The starting design was a nanobody directed at a DUF4168 domain-containing protein from Salinisphaera, and it sat against the target's helices mainly through its CDR3 loop.

Target sequence: MALAAIAFSATTANAQGAAAGGADQQEAQQLMQQYRQKASRLQQIHKETIEANPELATQQEEFEKKVRQAVEDEGYDVEQGQQRVQELAQKMQSGDLDQSERKAVMQDFQAERQEMTQARNKVMQKPEIQSAGQQLQEDTLAAMKKQNSNTQDLLDEMDSLRSELQSKMPQSGQAPAPGQSPGSG

Starting design: QVQLQESGGGLVQPGGSLRLSCAASGFTSSSYVMGWFRQAPGKEREFVAASSSSGLNTNYADSVKGRFTISTDNAKNTVYLQMNSLNSGDTAVYYCAAEPYSGFPFKSSFFFDYWGQGTQVTVSS

In silico complex, binder last:
Amino acid sequence: MALAAIAFSATTANAQGAAAGGADQQEAQQLMQQYRQKASRLQQIHKETIEANPELATQQEEFEKKVRQAVEDEGYDVEQGQQRVQELAQKMQSGDLDQSERKAVMQDFQAERQEMTQARNKVMQKPEIQSAGQQLQEDTLAAMKKQNSNTQDLLDEMDSLRSELQSKMPQSGQAPAPGQSPGSG
Amino acid sequence: QVQLQESGGGLVQPGGSLRLSCAASGFTSSSYVMGWFRQAPGKEREFVAASSSSGLNTNYADSVKGRFTISTDNAKNTVYLQMNSLNSGDTAVYYCAAEPYSGFPFKSSFFFDYWGQGTQVTVSS
């Protein structure tokens, strides 16, 4: 189940619209404030849960190791790639490069970032990686429910708020158009 | 394309507090993660904190646990880092980062595609 994020990209583009939007926009702002308050409480419960359950912290680290190993099995050396990116970033920040050298370092940096992204994206699409991530989420949520009995109520309330927000802002909350960057801002 | 804009850095005395903000745009998935990394001069960039967009999953570096708190404001697509009890070891450039695919707050910078330009935090007596 996707926790359907509230897609607000179009509604946040116009401060005049917020002032002129009438009752529906004020209701949406109040619902969003309630959503944020409940999300903050869940974040605190999660933090407390991980602190109280070190095996979950270990499981988080093991999942990250599993993903890293899968990337290396695809032929990308994660540690070397991170070191290379860091070295190139340091060169760009040093201030000792002329304009031509800075362009060359930037090109190398971007090429390495693109290779990293391609390797990671292949791995994150694998069913066994997605299943392991889902299992970690399920185990974490189960532990949160045991840690704090309000957890399920908070989740249910956030789902209700999300649904109500989507019904009040559907024209701007439509799933983001492919390739449309909110970068008109 | 995801774009990130940090703000809130500055000069602060030891024991003081700062709040960093990072406004984001361009997410196409509900399963994104935003977080913070930092880099002191001559040091490697290190993980500070990250949170999923829902707030259900957070992760913190051991060095900041109990002092720093990450939070999100989905109405503004903004992540915050509240930094309390600052000491000289916290002096660094702080970078906002985003990962739009998994919803899991990985600690390694390898998993984050998008980066801000950084904001300087200086803790000096």
């Amino acid at each position: 189940m996707a926790l359907a994020a509230i897609a607000f990209s179009a509604t946040t583009a116009n401060a005049q619209g917020a002032a002129a939007g009438g009752a529906d926009q004020q209701e949406a702002q109040q619902l969003m404030q309630q959503y944020r308050q409940k999300a903050s409480r869940l974040q605190q419960i999660h933090k407390e849960t991980i602190e109280a359950n070190p095996e979950l912290a270990t499981q988080q680290e093991e999942f990250e190791k599993k993903v890293r190993q899968a990337v290396e099995d695809e032929g990308y050396d994660v540690e070397q790639g991170q070191q290379r990116v860091q070295e190139l970033a340091q060169k760009m920040q040093s201030g000792d490069l002329d304009q031509s050298e800075r362009k060359a370092v930037m090109q190398d940096f971007q090429a390495e970032r693109q290779e990293m992204t391609q390797a990671r994206n292949k791995v994150m699409q694998k069913p066994e990686i997605q299943s392991a991530g889902q299992q970690l989420q399920e185990d974490t949520l189960a532990a949160m429910k045991k840690q704090n009995s309000n957890t399920q109520d908070l989740l249910d309330e956030m789902d209700s708020l999300r649904s109500e927000l989507q019904s009040k802002m559907p024209q701007s909350g439509q799933a983001p158009a492919p390739g449309q960057s909110p970068g008109s801002g | 394309q995801v774009q990130l804009q940090e703000s809130g850095g500055g000069l602060v005395q030891p024991g003081g507090s700062l709040r960093l903000s990072c406004a984001a745009s361009g997410f196409t998935s509900s399963s994104y993660v935003m977080g913070w990394f930092r880099q002191a001069p001559g040091k490697e960039r290190e993980f500070v904190a990250a949170s999923s967009s829902s707030g259900l999953n957070t992760n913190y570096a051991d060095s900041v646990k109990g002092r720093f708190t990450i939070s999100t404001d989905n109405a503004k697509n903004t992540v915050y880092l509240q930094m309390n009890s600052l000491n000289s070891g916290d002096t660094a450039v702080y970078y906002c980062a985003a990962e739009p695919y998994s919803g899991f707050p990985f600690k390694s910078s390898f998993f984050f595609d998008y980066w801000g330009q950084g904001t300087q935090v200086t803790v000096s007596s």

All structures and binding changes described here were computed, not measured. Residues are numbered sequentially along each chain, not by an antibody scheme.

In CDR3, F104, F106, F110 and F111 covered a largely nonpolar target surface that included F63, V67, V71, M116 and M124. Binder K107 and S108 made backbone hydrogen bonds to target E64, and binder D113 formed a salt bridge with target R120. From CDR2, L56 rested on target L3 and L42, while T58 hydrogen-bonded to target H46.

## Variant 1: L56K

In the L56K variant, the binder's predicted hold on the target was far weaker. Leucine had nestled against target L3 and L42, whereas the lysine variant could not be placed reliably. A charge probably suited those greasy neighbours poorly, and the starting sequence remained the working design.

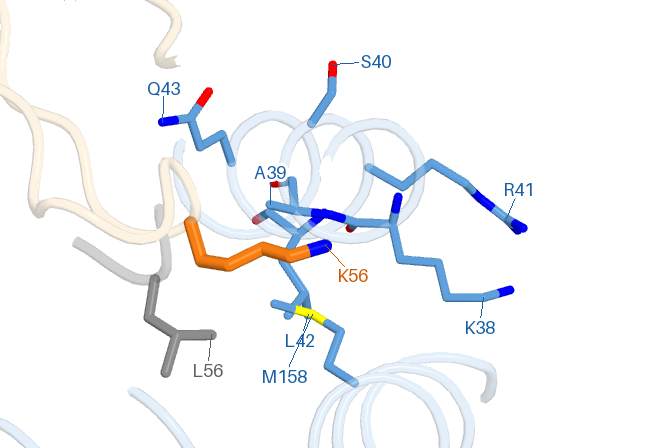
L56K laid onto the earlier pose, with the old side chain gray, the new one orange, and target residues including A39, L42 and Q43 blue. In every panel, a dashed line is a polar contact in that particular model; the text follows the consensus of the predictions, so the two can differ.

## Variant 2: S54G and P105G

Prediction placed S54G with P105G above the working design. In CDR2, S54 had grazed target L3 and A39; glycine brushed a wider patch including Y35, A39 and L42. In CDR3, P105 had lacked a steady partner, and glycine just reached target E64.

The binder shifted, its Y101 gaining packing on target R120 and a hydrogen bond to N121, while its T58 lost the bond to target H46. More flexible loops may have settled better, though neither swap can be credited alone. Both were kept.

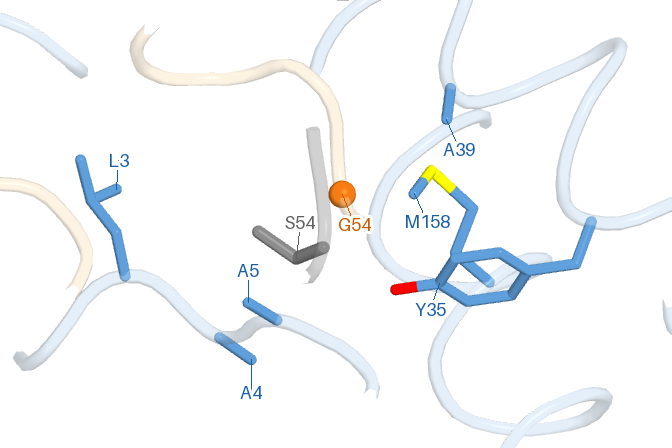
S54G beside target L3, Y35, A39 and M158.

## Variant 3: S29R

Essentially no effect on affinity was expected from S29R. Neither side chain at this CDR1 position engaged the target steadily, so the new charge apparently found no partner. Binder L56 lost its packing on target L3 at little evident cost, and the swap was set aside.

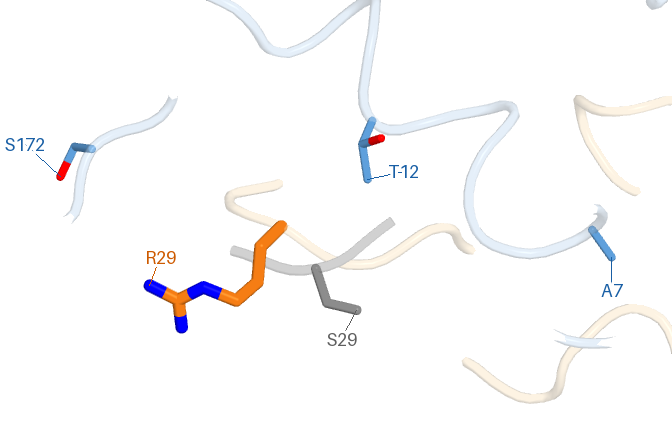
S29R with target A7, T12 and S172.

## Variant 4: S102T

With S102T, the binder's modelled grip was much weaker. This CDR3 serine had only skimmed target L3 and Q137. Threonine packed on target M124 in a shifted pose, while binder F104 and F106 both lost that methionine and binder T58 came off target Q43. The extra methyl group may have displaced more valuable aromatic contacts, so serine stayed.

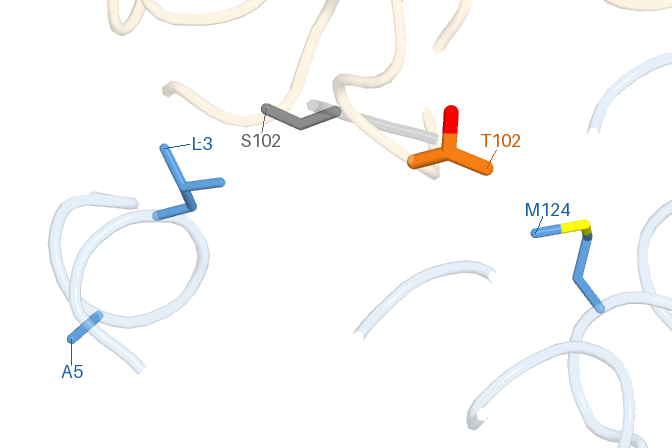
S102T with target L3, A5 and M124.

## Variant 5: F104Y

F104Y ranked above the working design in predicted binding. Both rings packed on target F63, M124, G133 and Q137, although the pose moved and binder L56 lost contact with target L3. A hydroxyl might suit the polar edge near target Q137, but no new bond explained the gain. The swap was carried forward.

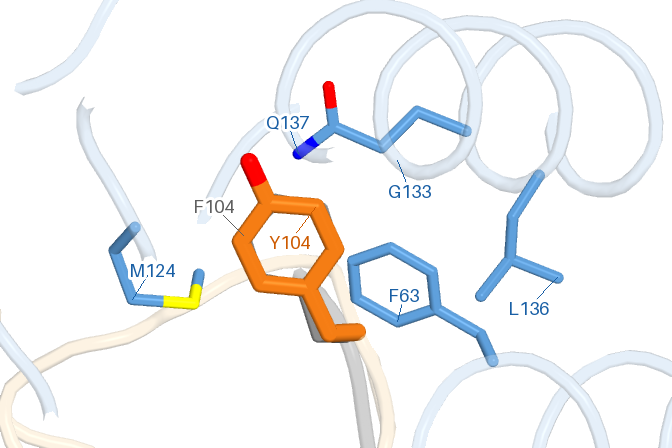
F104Y among target F63, M124, G133, L136 and Q137.

## Variant 6: S108G

The computed effect of S108G on affinity was severely detrimental. This CDR3 serine had hydrogen-bonded to target R68 and Q82, besides its backbone bond to E64. With glycine, no dependable pose emerged. Removing the hydroxyl probably broke up that polar network, and the swap was dropped.

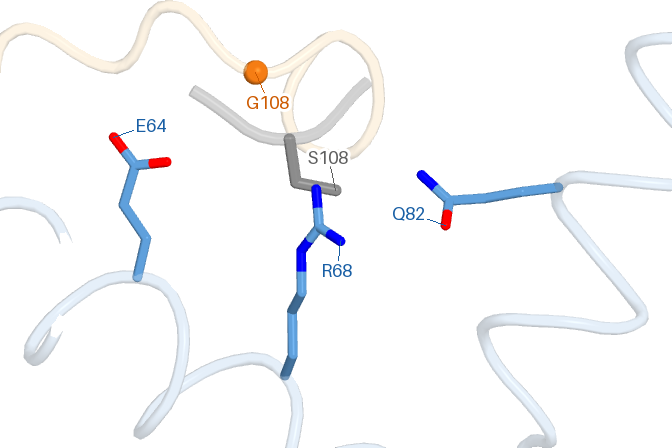
S108G with target E64, R68 and Q82.

## Variant 7: N57Y and S108K

With N57Y and S108K together, the predicted hold was far weaker. In CDR2, N57 had lightly touched target H46 and Q60, while binder S108 had bonded to target E64, R68 and Q82. The variant's placement was uncertain. A long, positive lysine beside target R68 was a plausible cause, but the tyrosine could also have contributed. Neither was kept.

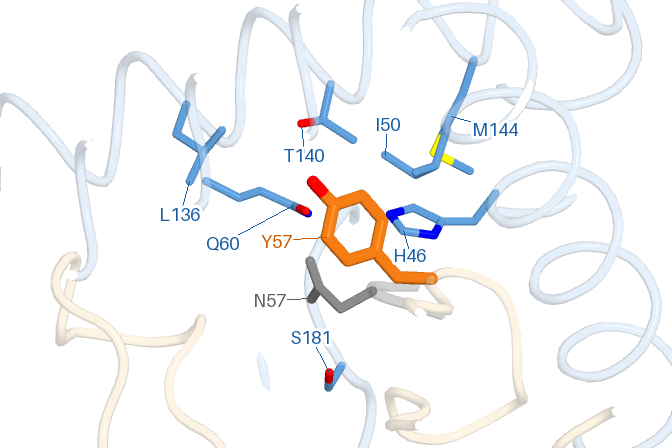
N57Y laid onto the earlier pose, near target H46, I50 and Q60.

## Variant 8: S52Y and G105T

The pair S52Y and G105T was predicted to fall well below the working design. Binder S52 had made no lasting contact, and G105 had only grazed target Q60 and E64, so lost contacts hardly explained why the variant lacked a clear pose. Either larger side chain might have disturbed its loop's shape. Both swaps were discarded.

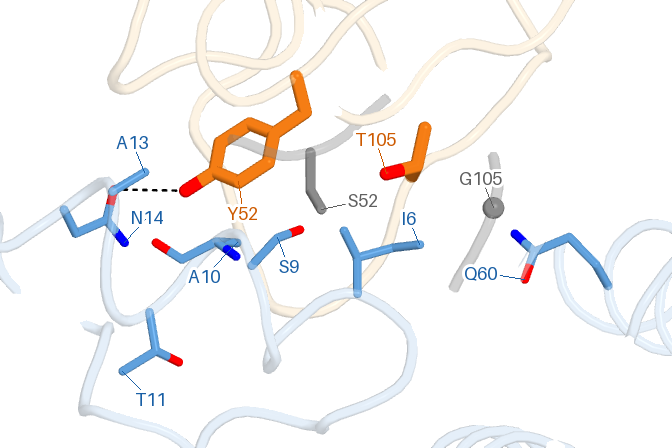
S52Y and G105T with target residues including I6, S9, N14 and Q60.

## Variant 9: S108R

S108R was expected to harm affinity greatly. The serine's bonds to target E64, R68 and Q82 gave way to a complex that could not be modelled with confidence. Taken with the glycine and lysine variants, this suggested a site suited to a small hydrogen-bonding side chain: glycine offers no hydroxyl, while the long cations may crowd the site and repel target R68. Serine was retained.

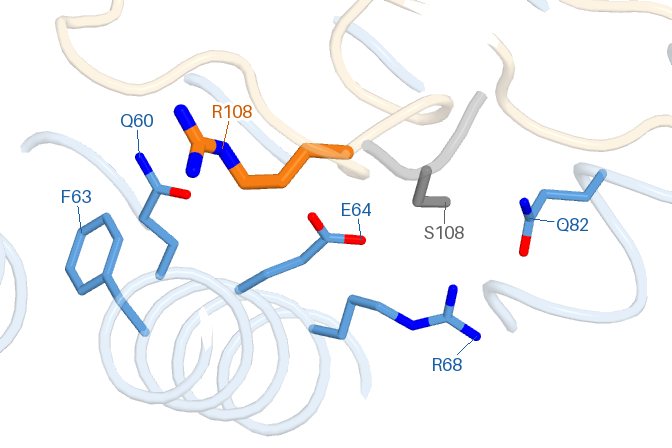
S108R laid onto the earlier pose, near target E64, R68 and Q82.

## Variant 10: E99G

In the E99G variant, the binder's computed hold was stronger. Neither residue, at the base of CDR3, touched the target steadily, so the benefit was presumably indirect, perhaps from a freer loop or the removed charge. As the pose shifted, binder L56 regained target L3 and binder Y104 picked up target L136. In exchange, binder Y101 lost a hydrogen bond to target R120, and binder F110 left target Y76 and Q82. The swap joined the working design.

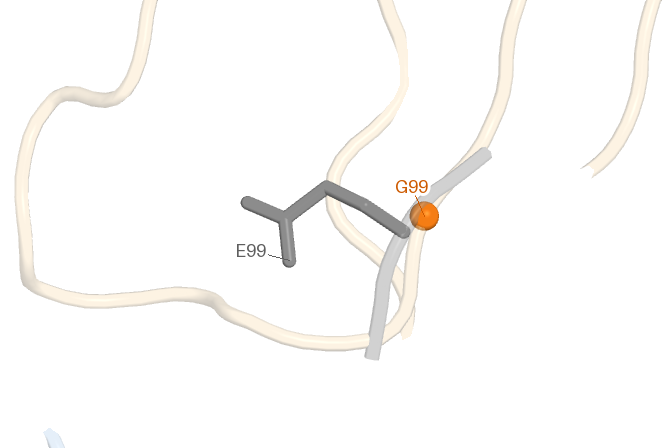
E99G, with no target residue close enough to be drawn.

## Variant 11: S51K

Prediction put S51K about level with the working design. This CDR2 serine had hydrogen-bonded to target Q43, and lysine kept that bond while also lying against the glutamine. Either polar side chain seemed able to do the job, and the swap was not adopted.

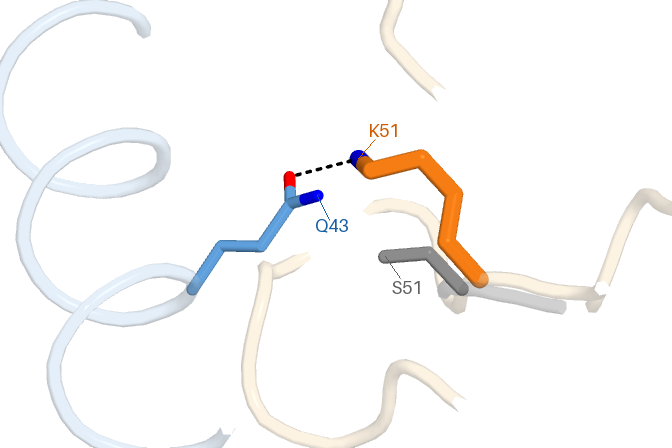
S51K beside target Q43.

## Variant 12: S53Y

Little change in affinity was expected from S53Y. The CDR2 serine had brushed target F8 and A39, whereas tyrosine found no stable contact, so its ring probably added little buried surface. The pose shifted and binder P100 packed on target R120, without net benefit. The working design stood.

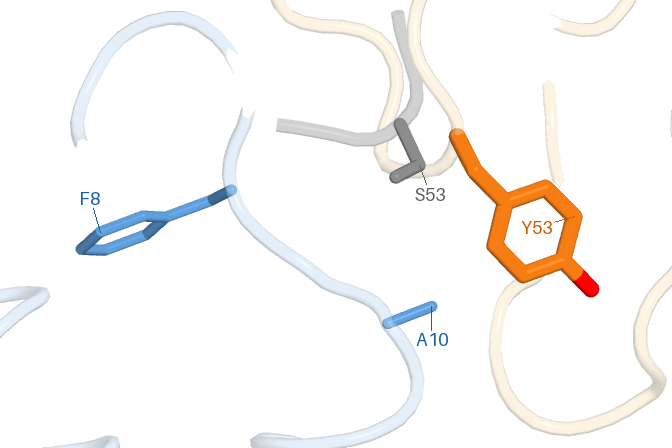
S53Y with target F8 and A10.

## Variant 13: D113Y

With D113Y, the binder's predicted grip was far weaker. The CDR3 aspartate had formed salt bridges with target R113 and R120, plus a backbone hydrogen bond to the former. The tyrosine variant had no trustworthy pose, probably because a bulky, neutral ring could not replace a carboxylate shared by two arginines. Aspartate stayed.

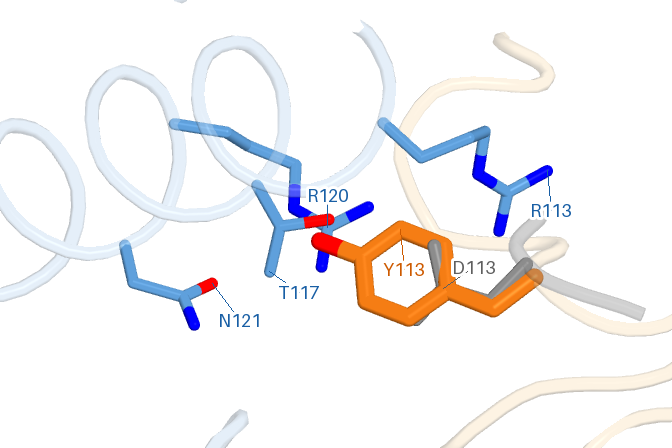
D113Y laid onto the earlier pose, near target R113, T117, R120 and N121.

## Variant 14: L56M and F112E

L56M with F112E ranked far below the working design in modelled binding. Binder L56 had packed on target L3 and L42 and made a backbone bond to H46, while binder F112 had scarcely reached target R113. The new arrangement was unresolved. Methionine may have fitted less well, or glutamate may have unsettled CDR3, but the two effects could not be separated. Both were dropped.

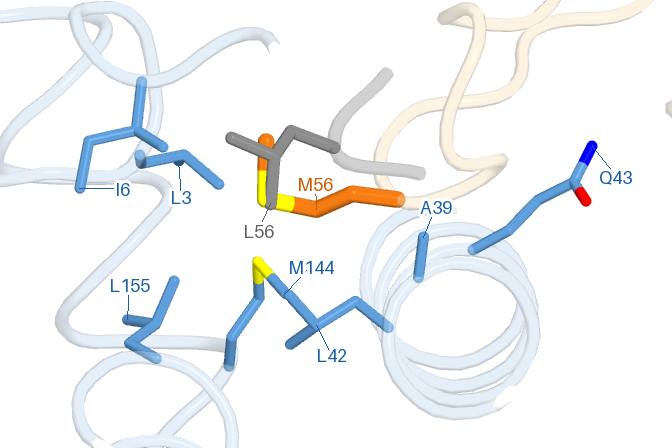
L56M laid onto the earlier pose, near target L3, A39, L42 and Q43.

## Variant 15: G54N and F106N

The predicted effect of G54N with F106N on affinity was strongly detrimental. Binder G54 had lain lightly against target A39, L42 and M158, and binder F106 had packed on target F63, E64 and M124. No reliable placement was found. Trading that ring for a small amide probably sacrificed hydrophobic packing, though crowding at binder position 54 may also have mattered. Neither swap was kept.

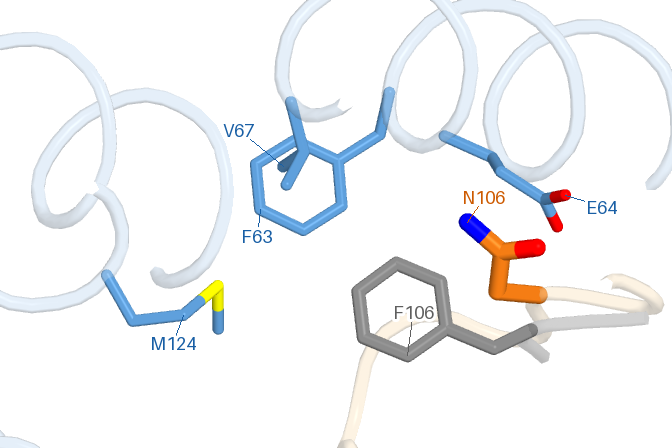
F106N laid onto the earlier pose, among target F63, E64, V67 and M124.

## Variant 16: T28S

In the T28S variant, the modelled hold was about unchanged. This CDR1 position traded a glancing contact with target Q174 for equally faint ones with N14 and A175. The pose shifted, and binder S51, N74 and Y104 lost contacts with target Q43, R36 and L136, respectively, which suggested that those were dispensable. Threonine was retained.

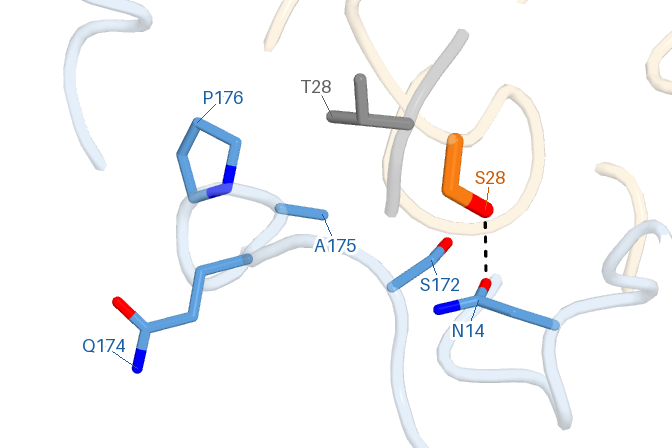
T28S near target N14, Q174 and A175.

## Variant 17: K107R

K107R came out roughly level with the working design in predicted binding. Both residues bonded to target E64 through the backbone, which probably explained why a similar side chain was tolerated. Binder S51 and N74 again lost their contacts with target Q43 and R36, and the swap was not carried forward.

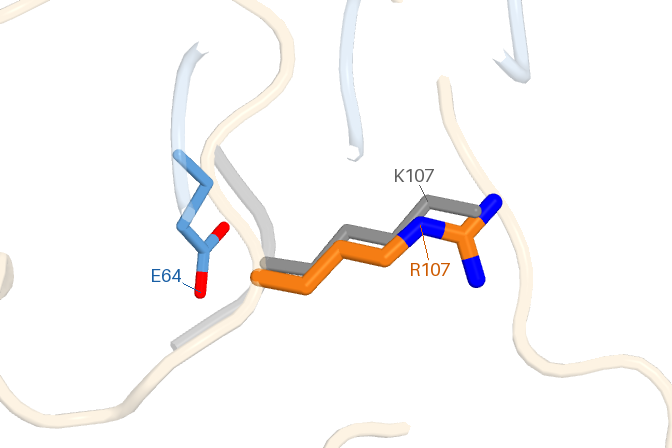
K107R beside target E64.

## The final design and what the target wants

The best design combined S54G, E99G, F104Y and P105G, and was predicted to bind far better than the start.

Final design: QVQLQESGGGLVQPGGSLRLSCAASGFTSSSYVMGWFRQAPGKEREFVAASSSGGLNTNYADSVKGRFTISTDNAKNTVYLQMNSLNSGDTAVYYCAAGPYSGYGFKSSFFFDYWGQGTQVTVSS

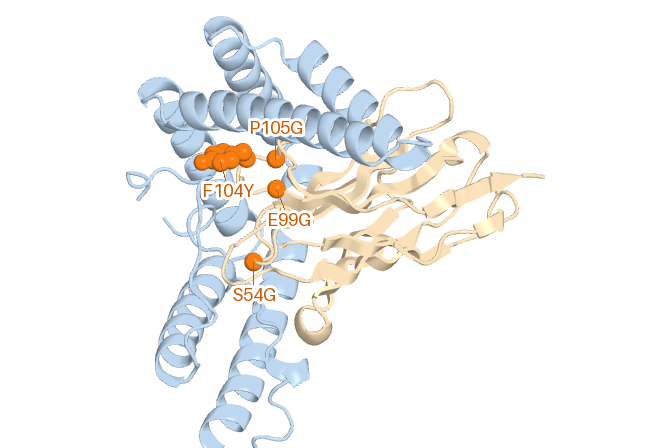
The whole final complex, with the target pale blue, the binder pale orange and the side chains that differ from the start as orange spheres.

The predictions favored an aromatic CDR3 spread across the target's helices. Binder Y101 lay on target R120 and M124, Y104 and F106 shared target F63, F110 covered target V71, V78 and M116, and F111 met target V67. Of these, only position 104 was changed alone, and there tyrosine was preferred to phenylalanine. Two polar binder positions accompanied the rings: a small hydroxyl at 108 for target R68 and Q82, and a negative charge at 113 for target R113 and R120. In CDR2, leucine at 56 suited target L3 and L42, with polar neighbours bonding to target Q43 and H46.

Glycine was favored at binder position 99 and, as a pair, at 54 and 105, perhaps because it let the loops settle. Swaps at binder positions 28, 29, 51, 53 and 107 made little difference. The predictions argued against lysine at 56, even the modest extra bulk of threonine at 102, and replacing S108 or D113. Paired swaps also suggested, less certainly, avoiding larger residues at 52 and 105 and the loss of the rings at 106 and 112.